# A minibinder against a Methylobacterium DUF1795 protein

The starting design is a 71-residue minibinder that lays its first helix and the following loop across its target, a DUF1795 domain-containing protein from Methylobacterium.

Starting design: MDEKVILKDLKALLETLEEQRNSVTKDVTVSNVYPVYEDLIPEEYRKDFKEALKNGDFDKAIEILKEIISQ

Target: MPMSRSSRGGLPILVTGMLLCGPASAGSPVQHYSNDRFGFSVDLPAELIAEPPPDNGDGQAFHAPDNTLRVTVSGLNNALDQTLTDFIASDRARCRHQPPDYLLERPDRIVFSCMTADGILYQKTIRSGRGTDTAFVSLRIRYPASEKARWQAAVVTASNTFRILASARER

A model of the two together, with the target as the first chain:
């Protein structure tokens, strides 16, 4: 069985047994952030440094020790009854090109990525709640284009784990 | 014109700007609310309010809204 060697480092077989042990050997360690006010969570590289939290508890900012990655996660109540498209319009306008280099639109979320004056922006924004009590939660990741290969796995992990918790979905 | 609706919308705008001023994102986002809500702002305040939002001056924009609401 010659398959145990190369392409299977960190493969599901090891990962299923290693949820308790294997992440350190098969992939980068993560830290888990949860926001109680808006009911969302995300997994980020364990090496990121949390910045002083905002007084209103709307989220958290993080940066790599060498400042080559900046992450902000946040929520905002939709008091203005905006659409997702309206809400992200100012972020999206920072892209050098329209449409963004990457764009995924779904009824309850938008994901985009593009080059800006400050480097690459990756953003995922999810609409939480229904009817008149909606909120938006956003993952914003920034890094220099020269660092893309280094940070790509962290961006994928953050995006895949950035989610609204069950209590927020019932809003 | 319905005064209750206008006041409710002005208060929602104020709430939004107060949240953004205190937000973890205040240095990385600019409010995009003015084009949608221009008609709520009395004409004599429109120039100053628009300029405050363009400059990311949340304190000034909030001051203007509070003045409008108090009238």
């Amino acid at each position: 069985m010659p398959m145990s060697r190369s392409s299977r480092g960190g493969l599901p077989i090891l990962v299923t047994g290693m949820l308790l042990c294997g992440p350190a050997s098969a992939g980068s360690p993560v830290q888990h952030y949860s926001n109680d006010r808006f009911g969302f969570s995300v997994d980020l590289p364990a090496e990121l440094i949390a910045e002083p939290p905002p007084d209103n508890g709307d989220g958290q900012a993080f940066h790599a020790p060498d400042n080559t990655l900046r992450v902000t996660v946040s929520g905002l109540n939709n008091a203005l009854d905006q659409t997702l498209t309206d809400f992200i319009a100012s972020d999206r306008a920072r892209c050098r090109h329209q449409p963004p280099d990457y764009l995924l639109e779904r009824p309850d979320r938008i994901v985009f990525s593009c080059m800006t004056a400050d480097g690459i922006l990756y953003q995922k924004t999810i609409r939480s709640g229904r009817g008149t009590d909606t909120a938006f939660v956003s993952l914003r990741i920034r890094y220099p284009a020269s660092e893309k290969a280094r940070w790509q796995a962290a961006v994928v992990t953050a995006s895949n784990t950035f989610r609204i918790l069950a209590s927020a979905r019932e809003r | 014109m319905d005064e209750k609706v206008i006041l409710k919308d002005l208060k929602a705008l104020l709430e939004t700007l107060e949240e953004q001023r205190n937000s973890v994102t205040k240095d990385v986002t600019v409010s995009n609310v003015y084009p949608v809500y221009e008609d709520l702002i009395p004409e004599e305040y429109r120039k100053d309010f628009k300029e405050a939002l363009k400059n990311g001056d949340f304190d000034k924009a909030i001051e203007i809204l509070k003045e409008i609401i108090s009238q």

Along the binder's first helix, Ala12 and Glu15 rest against target Ala79, Leu13 and Thr16 meet target Leu80, and Glu19 reaches target Arg37. In the binder's loop, Ser23 and Val24 lie by target Asp58, and Val28 by target Arg94. Tyr37, in its second helix, also meets target Leu80.

Binding has not been measured, and every structure and outcome here is computed. Each mutant is made from and compared with the incumbent, the best design so far.

## The first helix and the adjoining loop

What does Glu19Arg, in the binder's first helix, do?

Prediction: It is expected to reduce affinity greatly. Glu19 forms a salt bridge with target Arg37 and leans on target Leu76, whereas the mutant cannot be placed reliably. Reversing the charge probably turns attraction into repulsion.

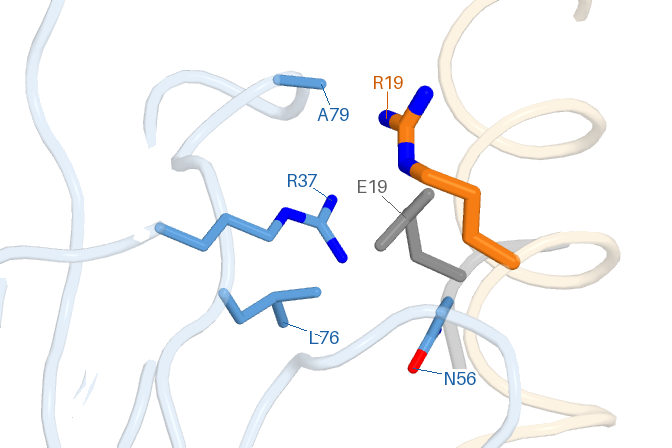
Glu19Arg near target Arg37 and Leu76, with the old side chain gray, the new one orange and target residues blue. Each close-up shows one of several predicted models, with close polar atoms joined by dashes; the text counts only contacts that most of the models share.

How does the loop substitution Thr29Ile fare?

Prediction: A large predicted loss. Thr29 has no consistent target partner, yet the mutant has no dependable binding position, so no particular contact explains the result. The loop may lack room for a larger branched side chain.

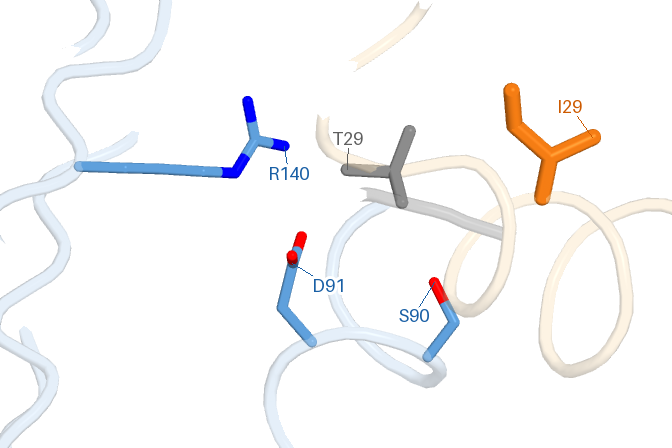
Thr29Ile laid onto the earlier design's pose, near target Ser90, Asp91 and Arg140.

What follows from Thr16Tyr in the first helix?

Prediction: Affinity is expected to fall. Tyrosine keeps threonine's contact with target Leu80 and adds Leu76, but binder Ala12 leaves target Ala79, and binder Asn22 loses its backbone hydrogen bond to target Asn56. The bulky ring may shift the helix, gaining a contact at its neighbours' expense.

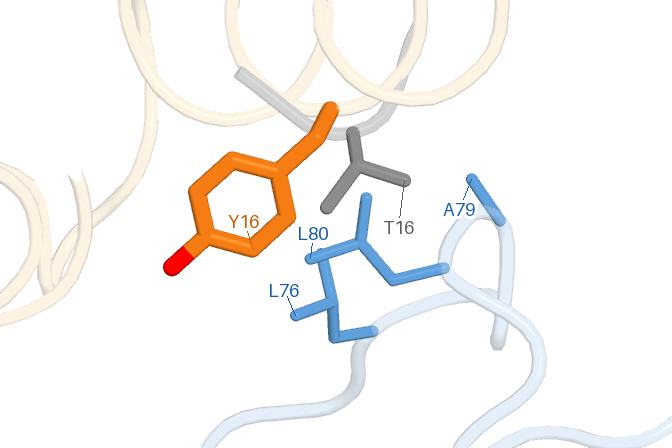
Thr16Tyr beside target Leu76, Ala79 and Leu80.

## The loop and the surface beneath it

What happens when Thr29Ala and Val30Gly enter the loop together?

Prediction: The pair is expected to enhance affinity, and this mutant becomes the incumbent. Ala29 grazes target Asp91, Arg94 and Arg140, where threonine has no steady partner. Val30 only brushes target Ser90, while Gly30 makes backbone hydrogen bonds to Ser90 and Asp91. Smaller side chains plausibly let the loop settle closer, though neither substitution can be credited alone.

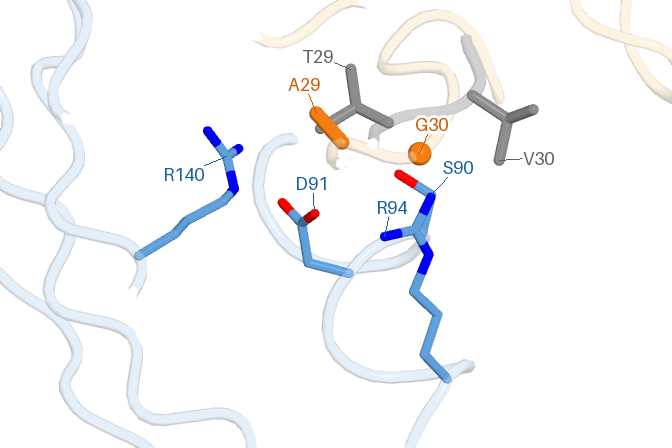
Thr29Ala and Val30Gly with target Ser90, Asp91, Arg94 and Arg140.

How does a mutant with Val24Met and Gly30Asn, both in the loop, compare?

Prediction: It suffers a large predicted loss. In the incumbent, Val24 nestles among target Pro54, Asp58, Gly59, Gln60, Ala61 and Thr72, and Gly30 bonds to target Ser90 and Asp91. The mutant yields no trustworthy arrangement. Methionine may overfill valine's site, asparagine may hinder the backbone's approach, or both.

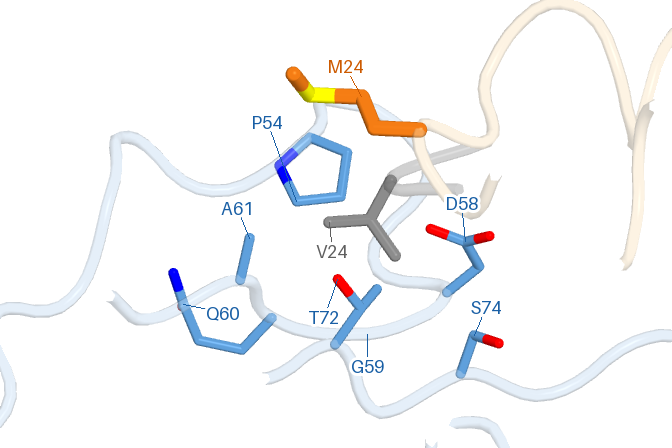
Val24Met laid onto the earlier design's pose, among target Pro54, Asp58, Ala61 and Thr72.

What is the effect of Asn32Leu, further along the loop?

Prediction: It is expected to reduce affinity. Asn32 lies against target Phe87 and makes a backbone hydrogen bond to target Gln82. Leucine merely skims target Ser90, and binder Gly30 loses its bond to that serine. A compact polar side chain seems to suit this partly polar surface better.

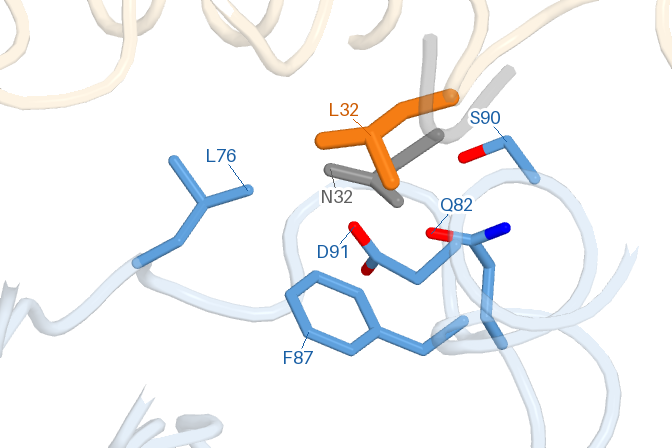
Asn32Leu near target Gln82, Phe87 and Ser90.

What if the loop takes both Val24Asp and Val28Asp?

Prediction: Expected affinity drops sharply. In the incumbent, both valines touch target Thr72, with backbone hydrogen bonds from Val24 to target Asp58 and from Val28 to target Arg94. The mutant's placement is uncertain. Burying charge is probably costly, especially near the acidic Asp58, but the two effects cannot be separated.

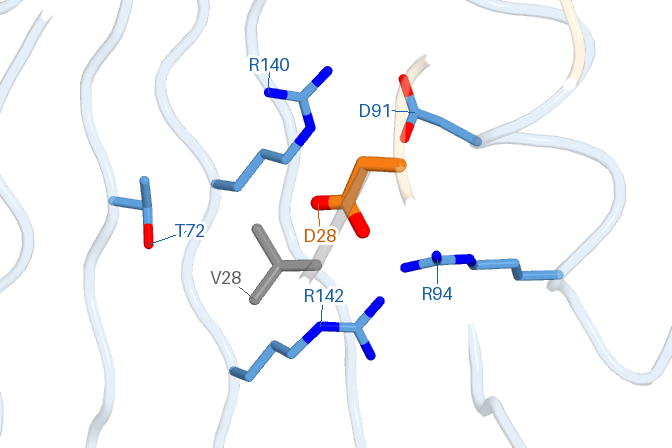
Val28Asp laid onto the earlier design's pose, near target Thr72, Arg94 and Arg142.

How does Val24Leu fare on its own?

Prediction: The predicted loss is large. Valine's close fit between target Pro54, Ala61 and Thr72 gives way to a complex that cannot be modelled with confidence. Leucine is also hydrophobic, but longer and branched further out, which suggests that this site selects for shape as well as chemistry.

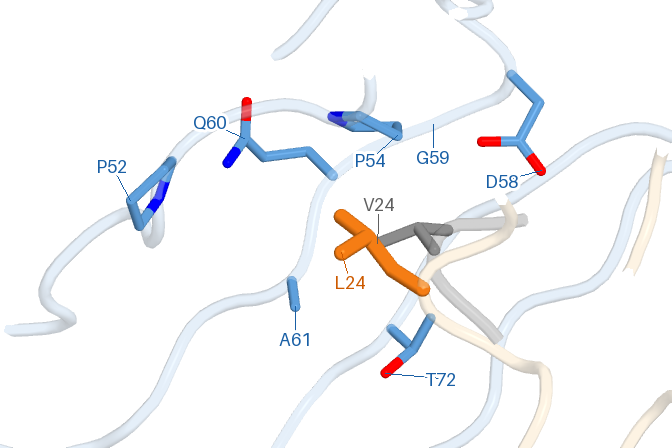
Val24Leu among target Pro54, Asp58, Ala61 and Thr72.

## Along the helix and at the loop's ends

What does Asp9Phe do, early in the first helix?

Prediction: It brings a predicted gain and is carried forward. Asp9 has no lasting contact, while Phe9 lightly touches target Leu80. Elsewhere, binder Glu19 gains a backbone hydrogen bond to target Asn56, and binder Gly30 bonds backbone to backbone with target Asp91. Target Arg94 gains contact with binder Ala29 but loses its bond to Val28. The ring may extend the helix's hydrophobic face, though so light a touch may not explain the whole gain.

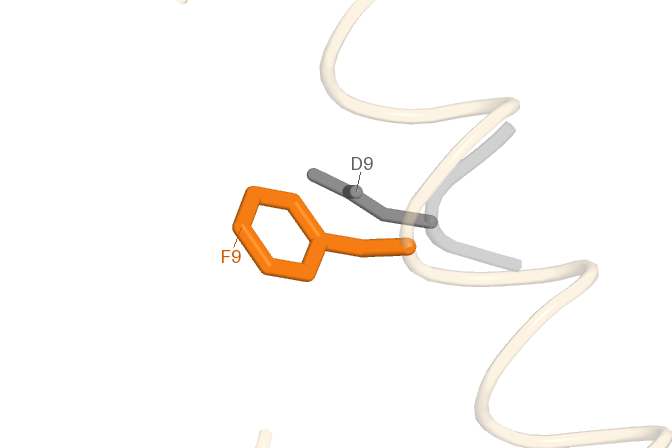
Asp9Phe, with no target residue close enough to be drawn.

What comes of Ser23Arg at the start of the loop?

Prediction: It is expected to reduce affinity severely. Ser23 hydrogen-bonds to target Asp58, and with arginine no convincing pose emerges. Although arginine could pair with aspartate in principle, it is probably too long for a gap that serine spans.

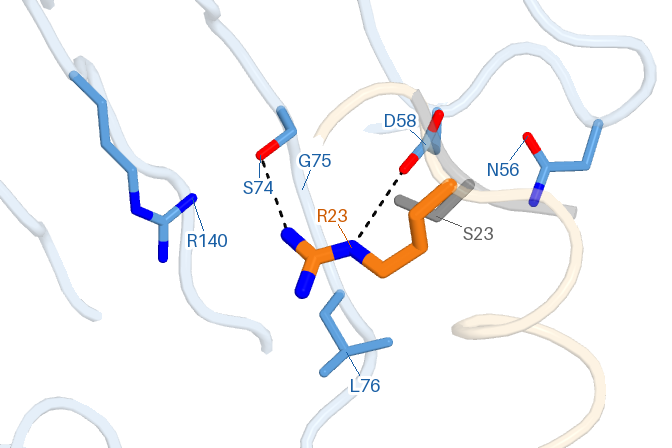
Ser23Arg near target Asn56, Asp58 and Ser74.

How does the first helix respond to Glu19Lys?

Prediction: With a large predicted loss. Glutamate engages target Arg37, Asn56 and Leu76, while the lysine mutant has no reliable placement. Lysine and arginine fare alike here, supporting the inference that a positive charge is unwelcome opposite Arg37.

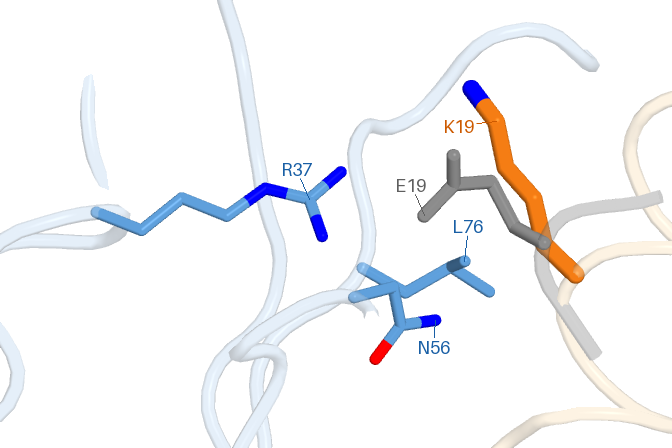
Glu19Lys with target Arg37, Asn56 and Leu76.

What is the effect of Tyr34Gly, late in the loop?

Prediction: It is expected to enhance affinity and joins the incumbent. Tyr34 has no regular partner, whereas Gly34 makes backbone hydrogen bonds to target Gln82 and to the backbone of target Asp86. Binder Gln20 now meets target Leu76, and binder Val28 regains target Thr72 and Arg94. In exchange, target Asn56 loses its bond with binder Glu19 and its packing with binder Asn22, and binder Ala29 eases off target Arg94. Glycine's flexibility may let the backbone turn toward the target.

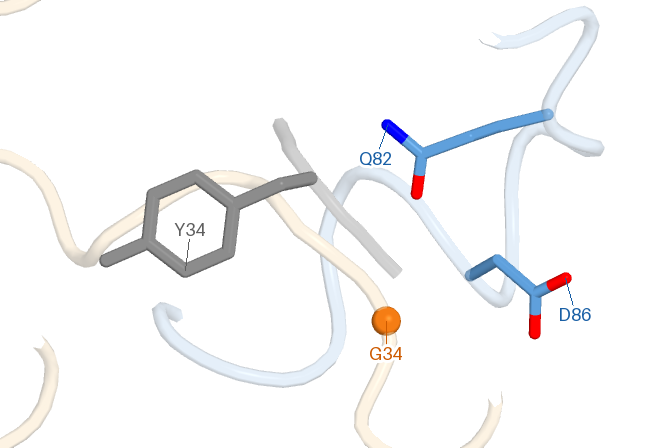
Tyr34Gly near target Gln82 and Asp86, with the old binder laid onto the new pose.

What happens with Asn22Lys at the end of the first helix?

Prediction: Expected affinity is essentially unchanged, and the incumbent stays. Asparagine's backbone hydrogen bond to target Asn56 gives way to glancing contacts with target Pro54 and Asn56. That bond appears to be dispensable.

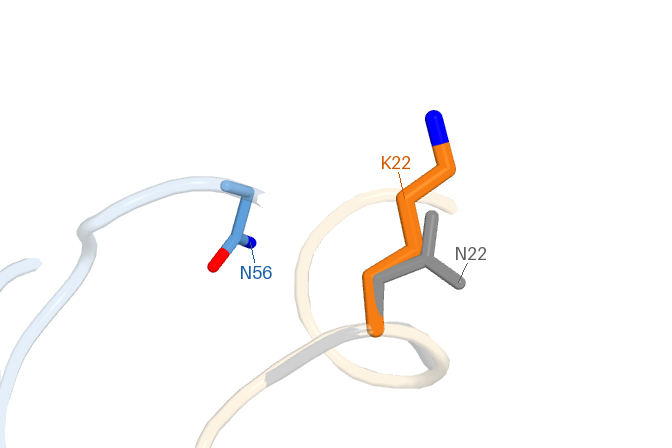
Asn22Lys beside target Asn56.

How does Leu13Ala, midway along the same helix, compare?

Prediction: A large loss is predicted. Leucine sits firmly against target Leu80, which alanine scarcely reaches. Binder Gly30 regains its bond to target Ser90, but binder Asn32 loses hydrogen bonds to target Phe87, Ser90 and Asp91. The leucine pairing may therefore help position the loop as well as the helix.

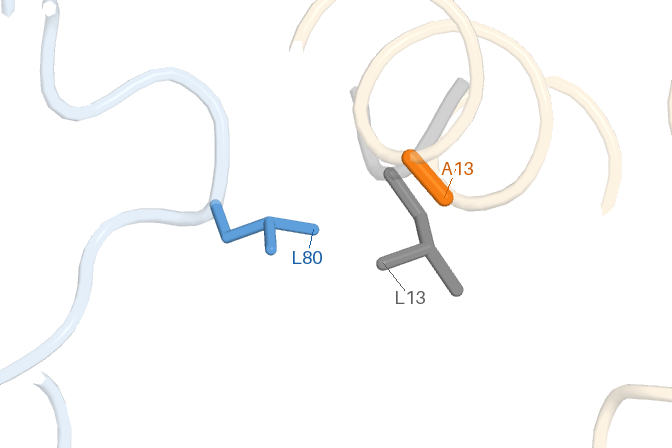
Leu13Ala beside target Leu80.

What do Ser23Lys and Val24Gly do together at the start of the loop?

Prediction: They are expected to reduce affinity greatly. In the incumbent, Ser23 and the backbone of Val24 both hydrogen-bond to target Asp58, and valine's side chain fits among target Pro54, Ala61 and Thr72. Where the mutant sits is unclear. Lysine, like arginine, may be too long for serine's place, and glycine would leave valine's site empty, but their shares in the loss are unknown.

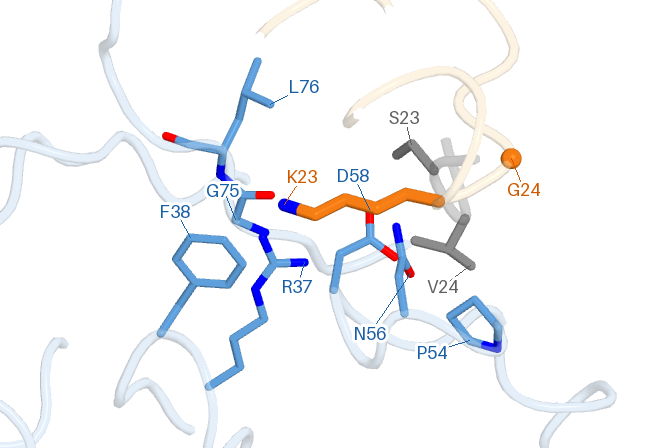
Ser23Lys and Val24Gly laid onto the earlier design's pose, near target Arg37, Pro54, Asn56 and Asp58.

## The whole interface

The best design carries Asp9Phe, Thr29Ala, Val30Gly and Tyr34Gly. It shows a large predicted gain over the start, and its interface is modelled with confidence.

Final design: MDEKVILKFLKALLETLEEQRNSVTKDVAGSNVGPVYEDLIPEEYRKDFKEALKNGDFDKAIEILKEIISQ

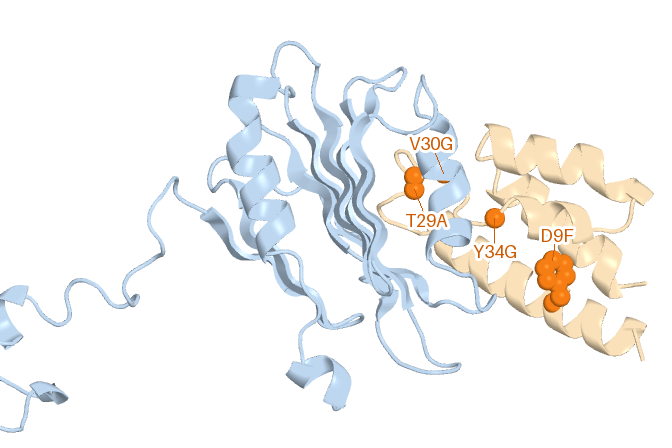
The final complex, with the target pale blue, the binder pale orange and side chains that differ from the start as orange spheres.

On the binder's first helix, the predictions favor hydrophobic side chains around target Leu80: leucine at 13 and phenylalanine at 9, which rests against Leu80 in the final model. Position 16 does better with threonine than with bulky tyrosine. Position 19 favors glutamate opposite target Arg37, while 22 tolerates lysine.

In the loop, they favor a small hydrogen-bonding serine at 23 for target Asp58, and a compact valine at 24. Binder Asn32 supplies polar contacts, reaching target Asp91 and Arg140 in the final model. Alanine at 29 together with glycine at 30, and glycine at 34, appear to let the backbone itself bond to the target.

The changes to avoid, by these predictions, are positive charge at 19 or 23, leucine at 24 or 32, isoleucine at 29, and trimming Leu13 to alanine.